Designing a minibinder against a HEAT repeat-containing PBS lyase

A phenylalanine stands on one of the helices of our target, a HEAT repeat-containing PBS lyase from Cylindrospermum, with a loop bearing leucines and a tyrosine nearby. Facing it is a three-helix minibinder of 66 residues. Every structure here is modelled, and every verdict on binding is a prediction drawn from that model, not a measurement.

Target: MTTFVLGLCLTLLTIGNCQLPSQVANPEKVLLMKDVSMMDKKQDAARYLADLDSPDQYVRSQAAVALQRMGHPRALEACLHTLNDGEDELHLDYTPAVFCLTEIGKPALAPLLDRLLDNDEITRLRAERAVEGITIRLLANGKDRMETEAQWREWWKEIGYSYNADPETRRVNVARLRAWIESQ

Starting binder: MTKEEEIRALLYRAKELIFIIQGRDLTDEFIERLVDEVMEEKSPEEQDKVIEKLKKFVERLEAFAQ

Predicted complex (target, then binder):
Amino acid sequence: MTTFVLGLCLTLLTIGNCQLPSQVANPEKVLLMKDVSMMDKKQDAARYLADLDSPDQYVRSQAAVALQRMGHPRALEACLHTLNDGEDELHLDYTPAVFCLTEIGKPALAPLLDRLLDNDEITRLRAERAVEGITIRLLANGKDRMETEAQWREWWKEIGYSYNADPETRRVNVARLRAWIESQ
Amino acid sequence: MTKEEEIRALLYRAKELIFIIQGRDLTDEFIERLVDEVMEEKSPEEQDKVIEKLKKFVERLEAFAQ
């Protein structure tokens, strides 16, 4: 749940008012546990930021995922940095960063346009997967995916982007996508 | 449920989730080739590891699809 506002201190303090088990009867211990958790998150963030420079791609990948899970301001940058890092599940061209960028949504589109024009074919493919995930979710706009799938497919066909098209065709198609993004 | 049946079920669930999340429609032929590859090329112990990796992958997809 990435929409949780950090300024909702009452959420952190009111959990014990529910009909939860008796462990909620010790509010002092609950408050102490939350303070330690905040300190751990700050230390964890510093570690993950350093891990983005690791020579080990799996360490880099896990750091970017962790930064996204905690809602860190550098998460988008980290996911773009690690686009090709980590396990490519089932050889489907999805690295953990692709899913993270899809989750980040619209703010990731502009920097992904640059990757759609990258010289490296694998980079373009992974960027395409992320753009597809973001745009299908934007066009659904909270509606049933089955109800909007045909609209998205027709729209994506009109954009016409393919990672393995020639460079000039890719530039034209990215220009269409950029125009669409700017009109949203 | 056999290992093969469990692997197939996990892969078809992943196919469904990827369609929901990414709009990508993987084919049944692609999924069945993956099943065959695992069953033909992996030892029983490696098959157990594949099952555990698929469970974690599907769990991540489920969370992402919420």

Initially, the binder's third helix covers that phenylalanine, the target's Phe99, while all three helices touch the target loop running from Glu87 to Tyr94. Each trial mutates the incumbent, the best design so far, and is compared with it. Residues numbered above 66 belong to the target, and lower ones to the binder unless marked otherwise.

Trial 1. Gln22 ends the first helix against Tyr94, while Arg24, in the following loop, pairs with Asp93, hydrogen-bonds to the Leu92 backbone and lies against Arg129. What happens with asparagine in place of Gln22 and isoleucine in place of Arg24? Result: the variant comes out behind in the prediction, with no reliable pose. Isoleucine cannot make arginine's polar bonds, a possible cause.

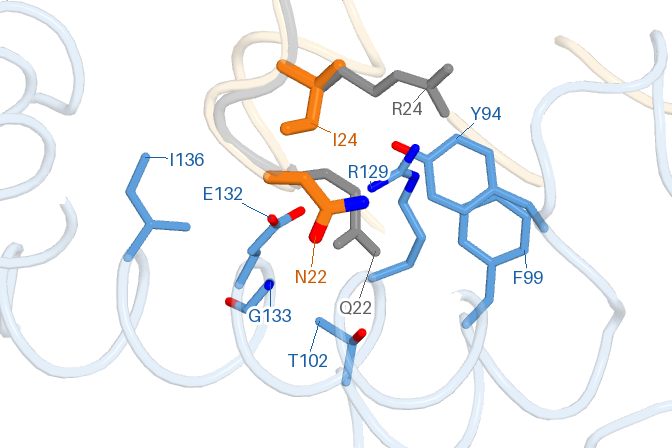
Asn22 and Ile24 overlaid on the earlier pose near Tyr94 and Arg129, with old side chains gray, new ones orange and target residues blue. Each close-up shows one of several predicted models, with close polar atoms joined by dashes; the description keeps to bonds found in a majority of the models.

Trial 2. Ile21 grazes Ile136, Gln22 rests on Tyr94, and Arg60 forms a salt bridge with Glu89. What about leucine in place of Ile21, asparagine in place of Gln22 and methionine in place of Arg60? Result: the modelled interface improves greatly, and this becomes the incumbent. The binder shifts, bringing all three against Phe99. Leu21 bonds through its backbone to Arg137, Asn22 hydrogen-bonds to Thr102 and the Arg129 backbone, and Met60 also covers Pro96. Arg24 leaves Asp93, while Phe19 and Ile20 reach Arg145. Burying Phe99 beside well-placed hydrogen bonds plausibly explains the gain, though no mutation can be credited alone.

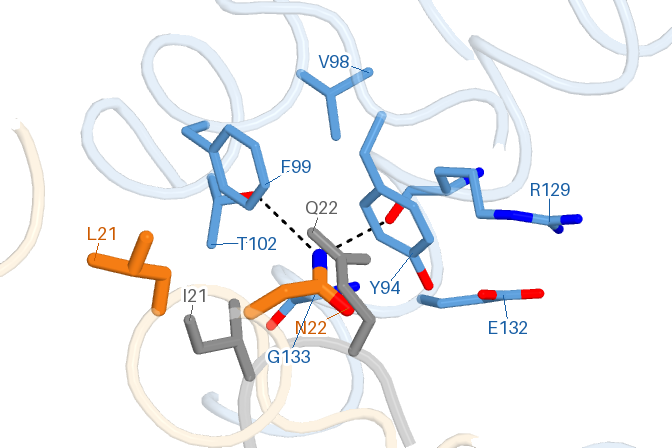
Leu21 and Asn22 with the target's Tyr94, Phe99, Thr102 and Arg129.

Trial 3. The Ile20 backbone bonds to Arg145, and Lys53, on the third helix, leans on Glu89. How does the design fare with valine in place of Ile20 and glutamine in place of Lys53? Result: the predicted effect is negative. Valine keeps the backbone bond, but glutamine hardly reaches Glu89, and Leu11 loses Leu90. A weaker hold on the target loop may be responsible.

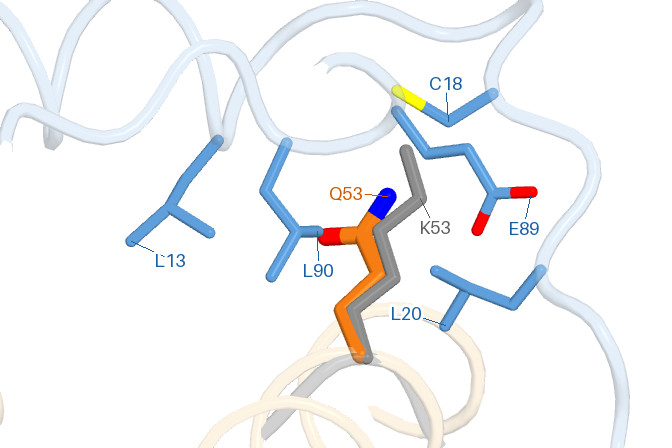
Glutamine in place of Lys53, near the target's Glu89 and Leu90.

Trial 4. Asp25, in the binder loop, lies against Met146 and the similarly charged Glu149, while Lys53 touches Glu89. What follows from lysine in place of Asp25 and proline in place of Lys53? Result: the pair is predicted to destabilize the complex severely. Lys25 keeps both neighbours, but the pose shifts, Pro53 meets the target's Ile15, and Asn22 loses Phe99. Proline lacks the amide hydrogen a helix needs, which could outweigh any relief of charge repulsion.

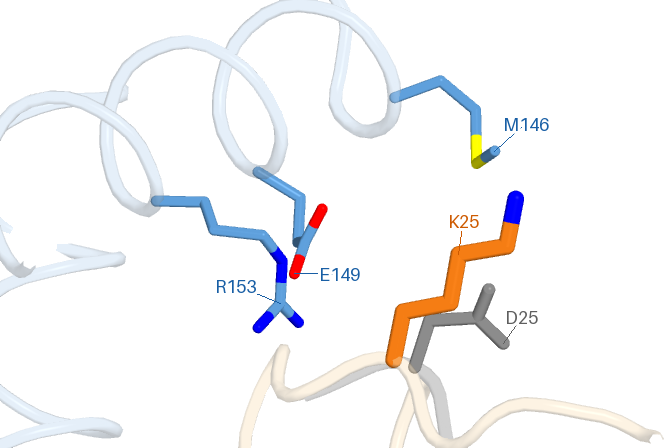
Lysine in place of Asp25, beside the target's Met146, Glu149 and Arg153.

Trial 5. Arg24 now lies on Ile136 and Trp152, forming salt bridges with Glu132 and Glu149. Asp25 touches Met146 and Glu149, and Ala63 has no steady partner. What if we put glutamine in place of Arg24 and glutamate in place of both Asp25 and Ala63? Result: the modelled interface deteriorates sharply. Gln24 hydrogen-bonds to Glu132 and Arg153, the new glutamates make only glancing contacts, and Phe19 and Ile20 lose their backbone bonds to Arg145. Neutral glutamine is probably a poor substitute between two acidic residues.

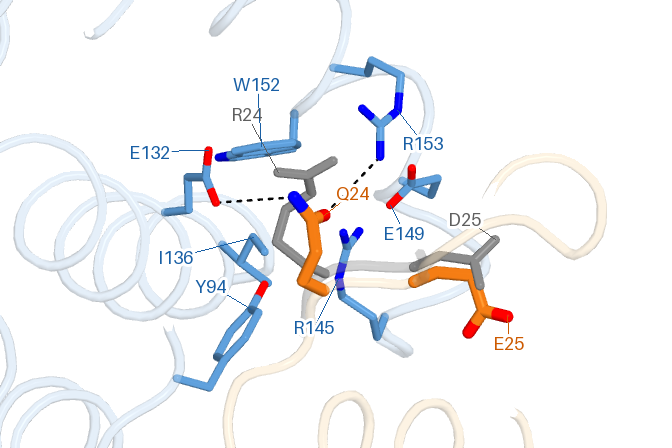
Gln24 and Glu25 with the target's Glu132, Glu149, Trp152 and Arg153.

Trial 6. Phe30, on the second helix, packs against Leu92, and Leu61 against Phe99. What comes of isoleucine in place of Phe30 and asparagine in place of Leu61? Result: the design falls behind in the prediction. Ile30 has no lasting contact, and although Asn61 still meets Phe99, the binder moves and Met60 slips off that ring. Both hydrophobic patches seem less well covered.

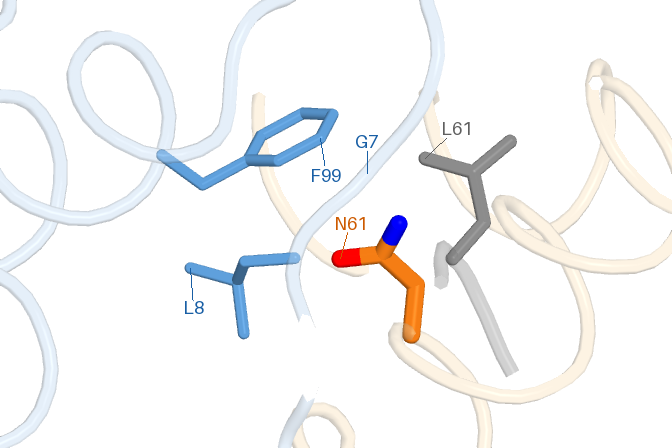
Asparagine in place of Leu61, near the target's Phe99.

Trial 7. Asn22 sits between Tyr94 and Phe99, bonding to Thr102 and Arg129. Phe64 covers Pro96, Phe99, Cys100 and the target's Val65. How do tyrosine in place of Asn22 and tryptophan in place of Phe64 perform? Result: the predicted effect is strongly negative, and the binder adopts a different pose. Tyr22 retains a bond to Thr102 but not to Arg129, and Trp64 moves over to Thr102, Glu103 and Arg137. The larger rings may not fit the earlier arrangement.

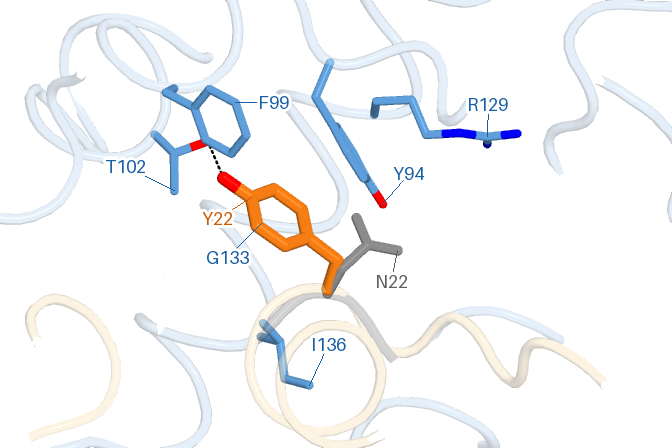
Tyrosine in place of Asn22, among the target's Tyr94, Phe99, Thr102 and Gly133.

Trial 8. Leu61 rests on Phe99, and Ala63 has no regular contact. What do we get from glutamine in place of Leu61 and glycine in place of Ala63? Result: the variant comes out far behind in the prediction. Gln61 stays on Phe99 and Gly63 finds no partner, while the pose shifts and Arg24 leaves Glu132 and Ile136 for Asp93. As in trial 6, a polar amide may suit the aromatic ring less well than leucine does.

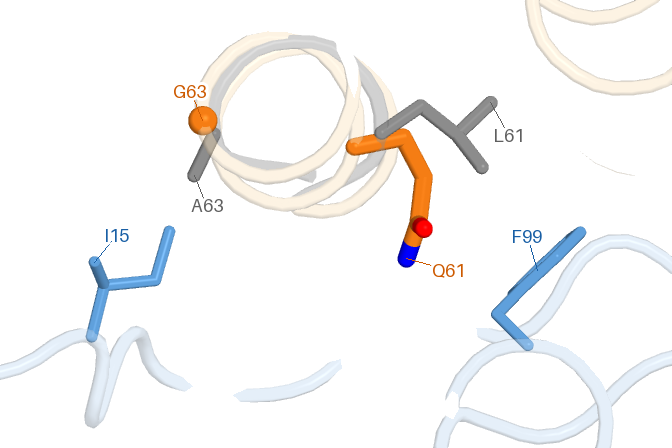
Gln61 and Gly63 with the target's Ile15 and Phe99.

Trial 9. Ile20 bonds to Arg145 through its backbone, Asn22 bonds to Thr102 and Arg129, and Phe57 packs against Leu92 and Tyr94. What happens with tyrosine in place of Ile20, phenylalanine in place of Asn22 and glutamate in place of Phe57? Result: the modelled interface deteriorates badly. In a shifted pose, Tyr20 and Phe22 touch the target without the old hydrogen bonds, and Glu57 merely brushes Leu90. Lost bonds and a charge facing a hydrophobic loop could both contribute.

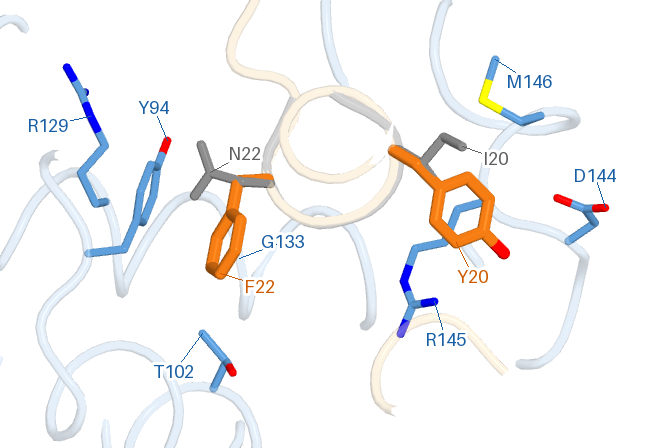
Tyr20 and Phe22 with the target's Tyr94, Thr102, Arg145 and Met146.

Trial 10. Ile18 touches Tyr94, Met60 lies across Pro96 and Phe99, and the terminal Gln66 has no stable contact. What about methionine in place of Ile18 and phenylalanine in place of both Met60 and Gln66? Result: the predicted effect is heavily negative, and the model settles on no dependable pose. A rigid ring at position 60 might crowd the site, but there are no contacts to confirm it.

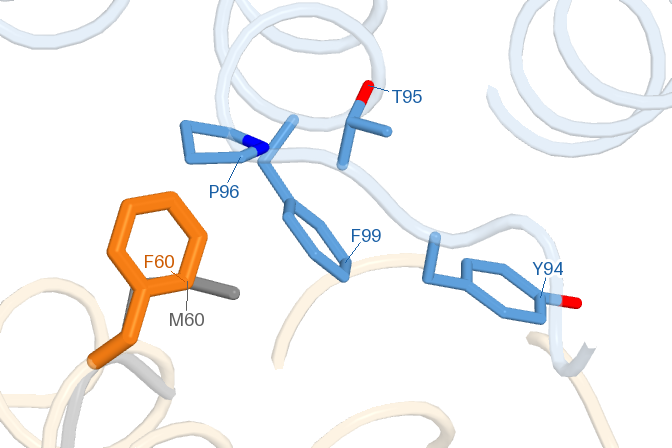
Phenylalanine in place of Met60, overlaid on the earlier pose near the target's Pro96 and Phe99.

Trial 11. Leu34, on the second helix, skims Leu90 and Leu92, Leu61 meets Phe99, and Glu62 has no steady partner. How does the complex respond to isoleucine in place of Leu34, valine in place of Leu61 and leucine in place of Glu62? Result: the set is predicted to destabilize it greatly. The mutated positions keep much the same contacts, while Phe30 loses Leu92 and Leu11 trades Leu90 for Leu92. These small changes do not readily explain so large a decline.

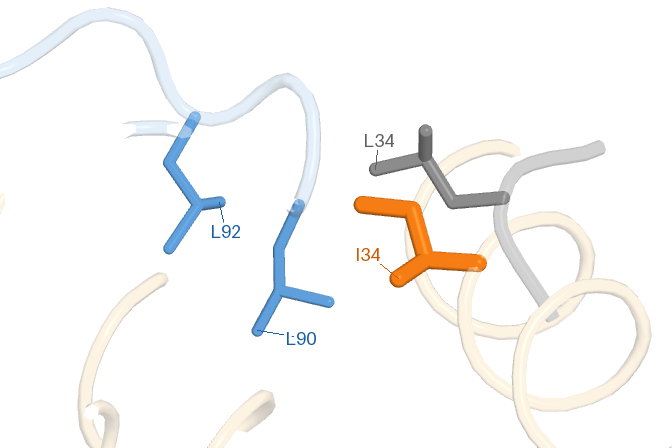
Isoleucine in place of Leu34, beside the target's Leu90 and Leu92.

Trial 12. Leu54 packs against Leu90, and Phe64 covers the patch around Pro96. What follows from proline in place of Leu54 and tryptophan in place of Phe64? Result: the design lands far behind in the prediction. The pose shifts, Pro54 scarcely reaches Leu90, and Trp64 lies on Phe99 and Glu103, away from Pro96. Proline probably distorts the third helix, and tryptophan again seems too bulky for the patch.

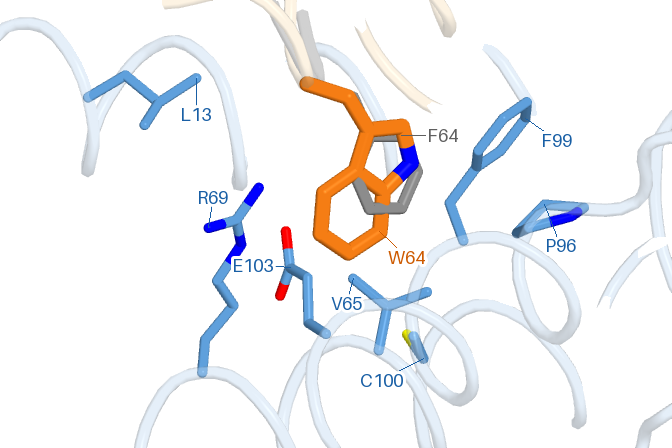
Tryptophan in place of Phe64, near the target's Pro96, Phe99 and Glu103.

Trial 13. Leu11, on the first helix, touches Leu90, the loop residue Leu26 grazes Leu92 and Tyr94, and Ala65 has no lasting contact. What if we put alanine in place of Leu11, histidine in place of Leu26 and phenylalanine in place of Ala65? Result: the modelled interface deteriorates markedly. His26 hydrogen-bonds to Tyr94, but Asn22 loses that ring and Arg24 loses Ile136 and its salt bridge to Glu149. Neither Ala11 nor Phe65 engages the target. The new bond apparently cannot repay these losses.

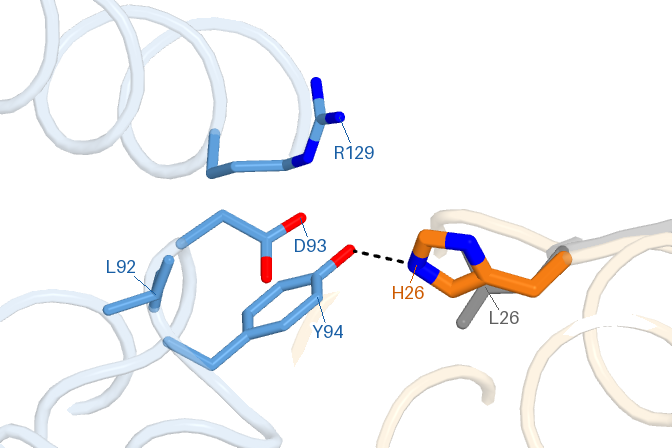
Histidine in place of Leu26, beside the target's Leu92 and Tyr94.

Trial 14. Lys53 leans on Glu89, Ala63 has no regular partner, and Phe64 covers the Pro96 patch. What comes of glycine in place of Lys53, valine in place of Ala63 and leucine in place of Phe64? Result: the predicted effect is negative. The Val63 backbone bonds to Arg69, but Gly53 loses Glu89, Leu64 keeps only Phe99, and Met60 leaves that ring as the binder shifts. Thinner packing and a more flexible helix are plausible causes.

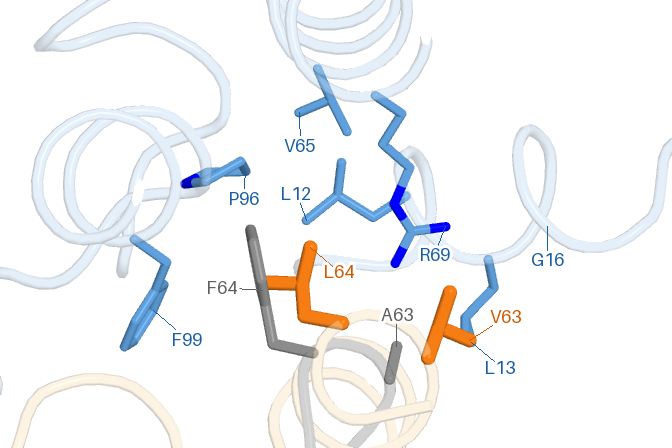
Val63 and Leu64 with the target's Arg69, Pro96 and Phe99.

Trial 15. Ala63 has no steady contact, and Phe64 rests on Pro96, Phe99, Cys100 and the target's Val65. How do glycine in place of Ala63 and methionine in place of Phe64 perform? Result: the pair is predicted to stabilize the complex, giving a new incumbent. Met64 keeps those partners except Cys100, and both new residues bond through their backbones to Arg69. Flexible methionine may preserve the packing while letting the helix end approach the arginine. Glycine also featured in trial 8, so it is no guarantee of improvement.

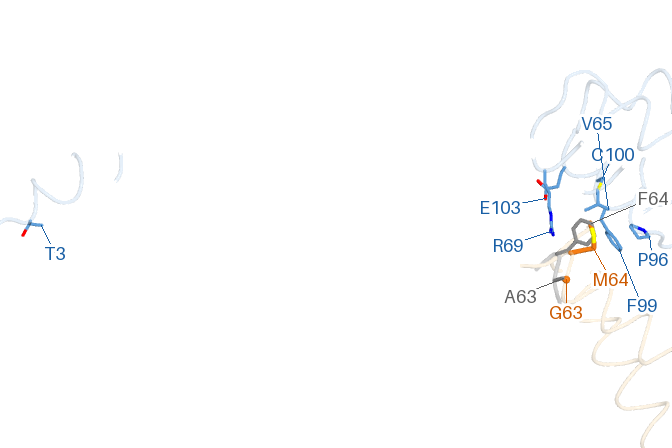
Gly63 and Met64 with the target's Val65, Arg69, Pro96 and Phe99.

Trial 16. Asp25 touches Met146 and bonds through its backbone to Glu149 and Arg153, Lys53 meets Glu89, and Phe57 covers Leu92 and Tyr94. What do we get from lysine in place of Asp25, glutamate in place of Lys53 and proline in place of Phe57? Result: the variant comes out far behind in the prediction, without a trustworthy pose. Proline removes an aromatic contact and may kink the helix, while Glu53 could repel Glu89.

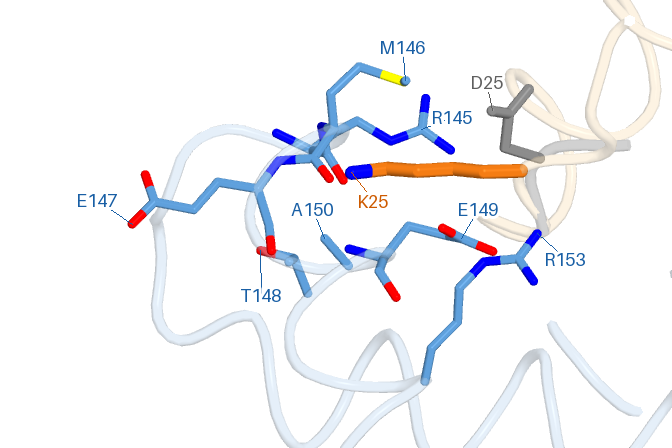
Lysine in place of Asp25, overlaid on the earlier pose near the target's Met146, Glu149 and Arg153.

Trial 17. Phe19 lies against Arg145 and Met146, Asn22 bonds to Thr102 and Arg129, and Asp25 touches Met146 and Glu149. What happens with leucine in place of Phe19, tyrosine in place of Asn22 and glutamate in place of Asp25? Result: the modelled interface deteriorates. The pose shifts, Leu19 moves to Glu149, Glu25 disengages, and Leu21 loses Phe99. Tyr22 packs broadly but again lacks the bond to the Arg129 backbone, suggesting that compact asparagine fits better.

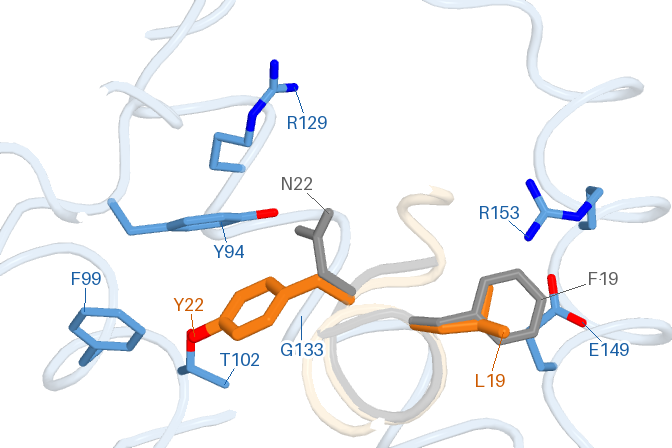
Leu19 and Tyr22 with the target's Tyr94, Phe99, Arg129 and Glu149.

The best design is the incumbent from trial 15, predicted to be far better than the start, with a confidently modelled interface. It carries Leu21, Asn22 and Met60 from trial 2, plus Gly63 and Met64.

Final binder: MTKEEEIRALLYRAKELIFILNGRDLTDEFIERLVDEVMEEKSPEEQDKVIEKLKKFVEMLEGMAQ

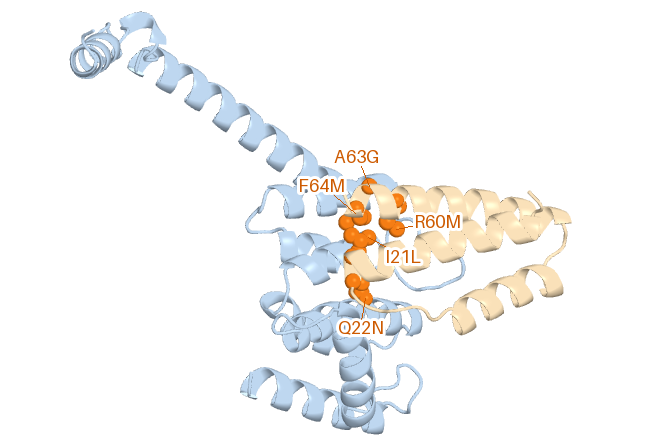
The final complex, with the target pale blue, the binder pale orange and side chains that differ from the start as orange spheres.

What, then, does this target want? Since the mutations come in groups, the preferences are inferences. The predictions favor aliphatic side chains around Phe99 and Pro96: leucine at binder positions 21 and 61, and methionine at 60 and 64. They favor a small hydrogen-bonding side chain at 22, reaching Thr102 and the Arg129 backbone, and arginine at 24, between Glu132 and Glu149. The target loop suits hydrophobic cover from Leu11, Ile18, Phe30, Leu54 and Phe57, with Lys53 beside Glu89. At the edges, Phe19 and Asp25 rest on Met146, and the binder's backbone bonds to Arg69, Arg137 and Arg145.

The predictions disfavor designs with proline in the third helix, aromatic rings at 22, tryptophan at 64, or polar side chains at 57 and 61. A new contact is worth little in these models if the binder gives up established ones to make it.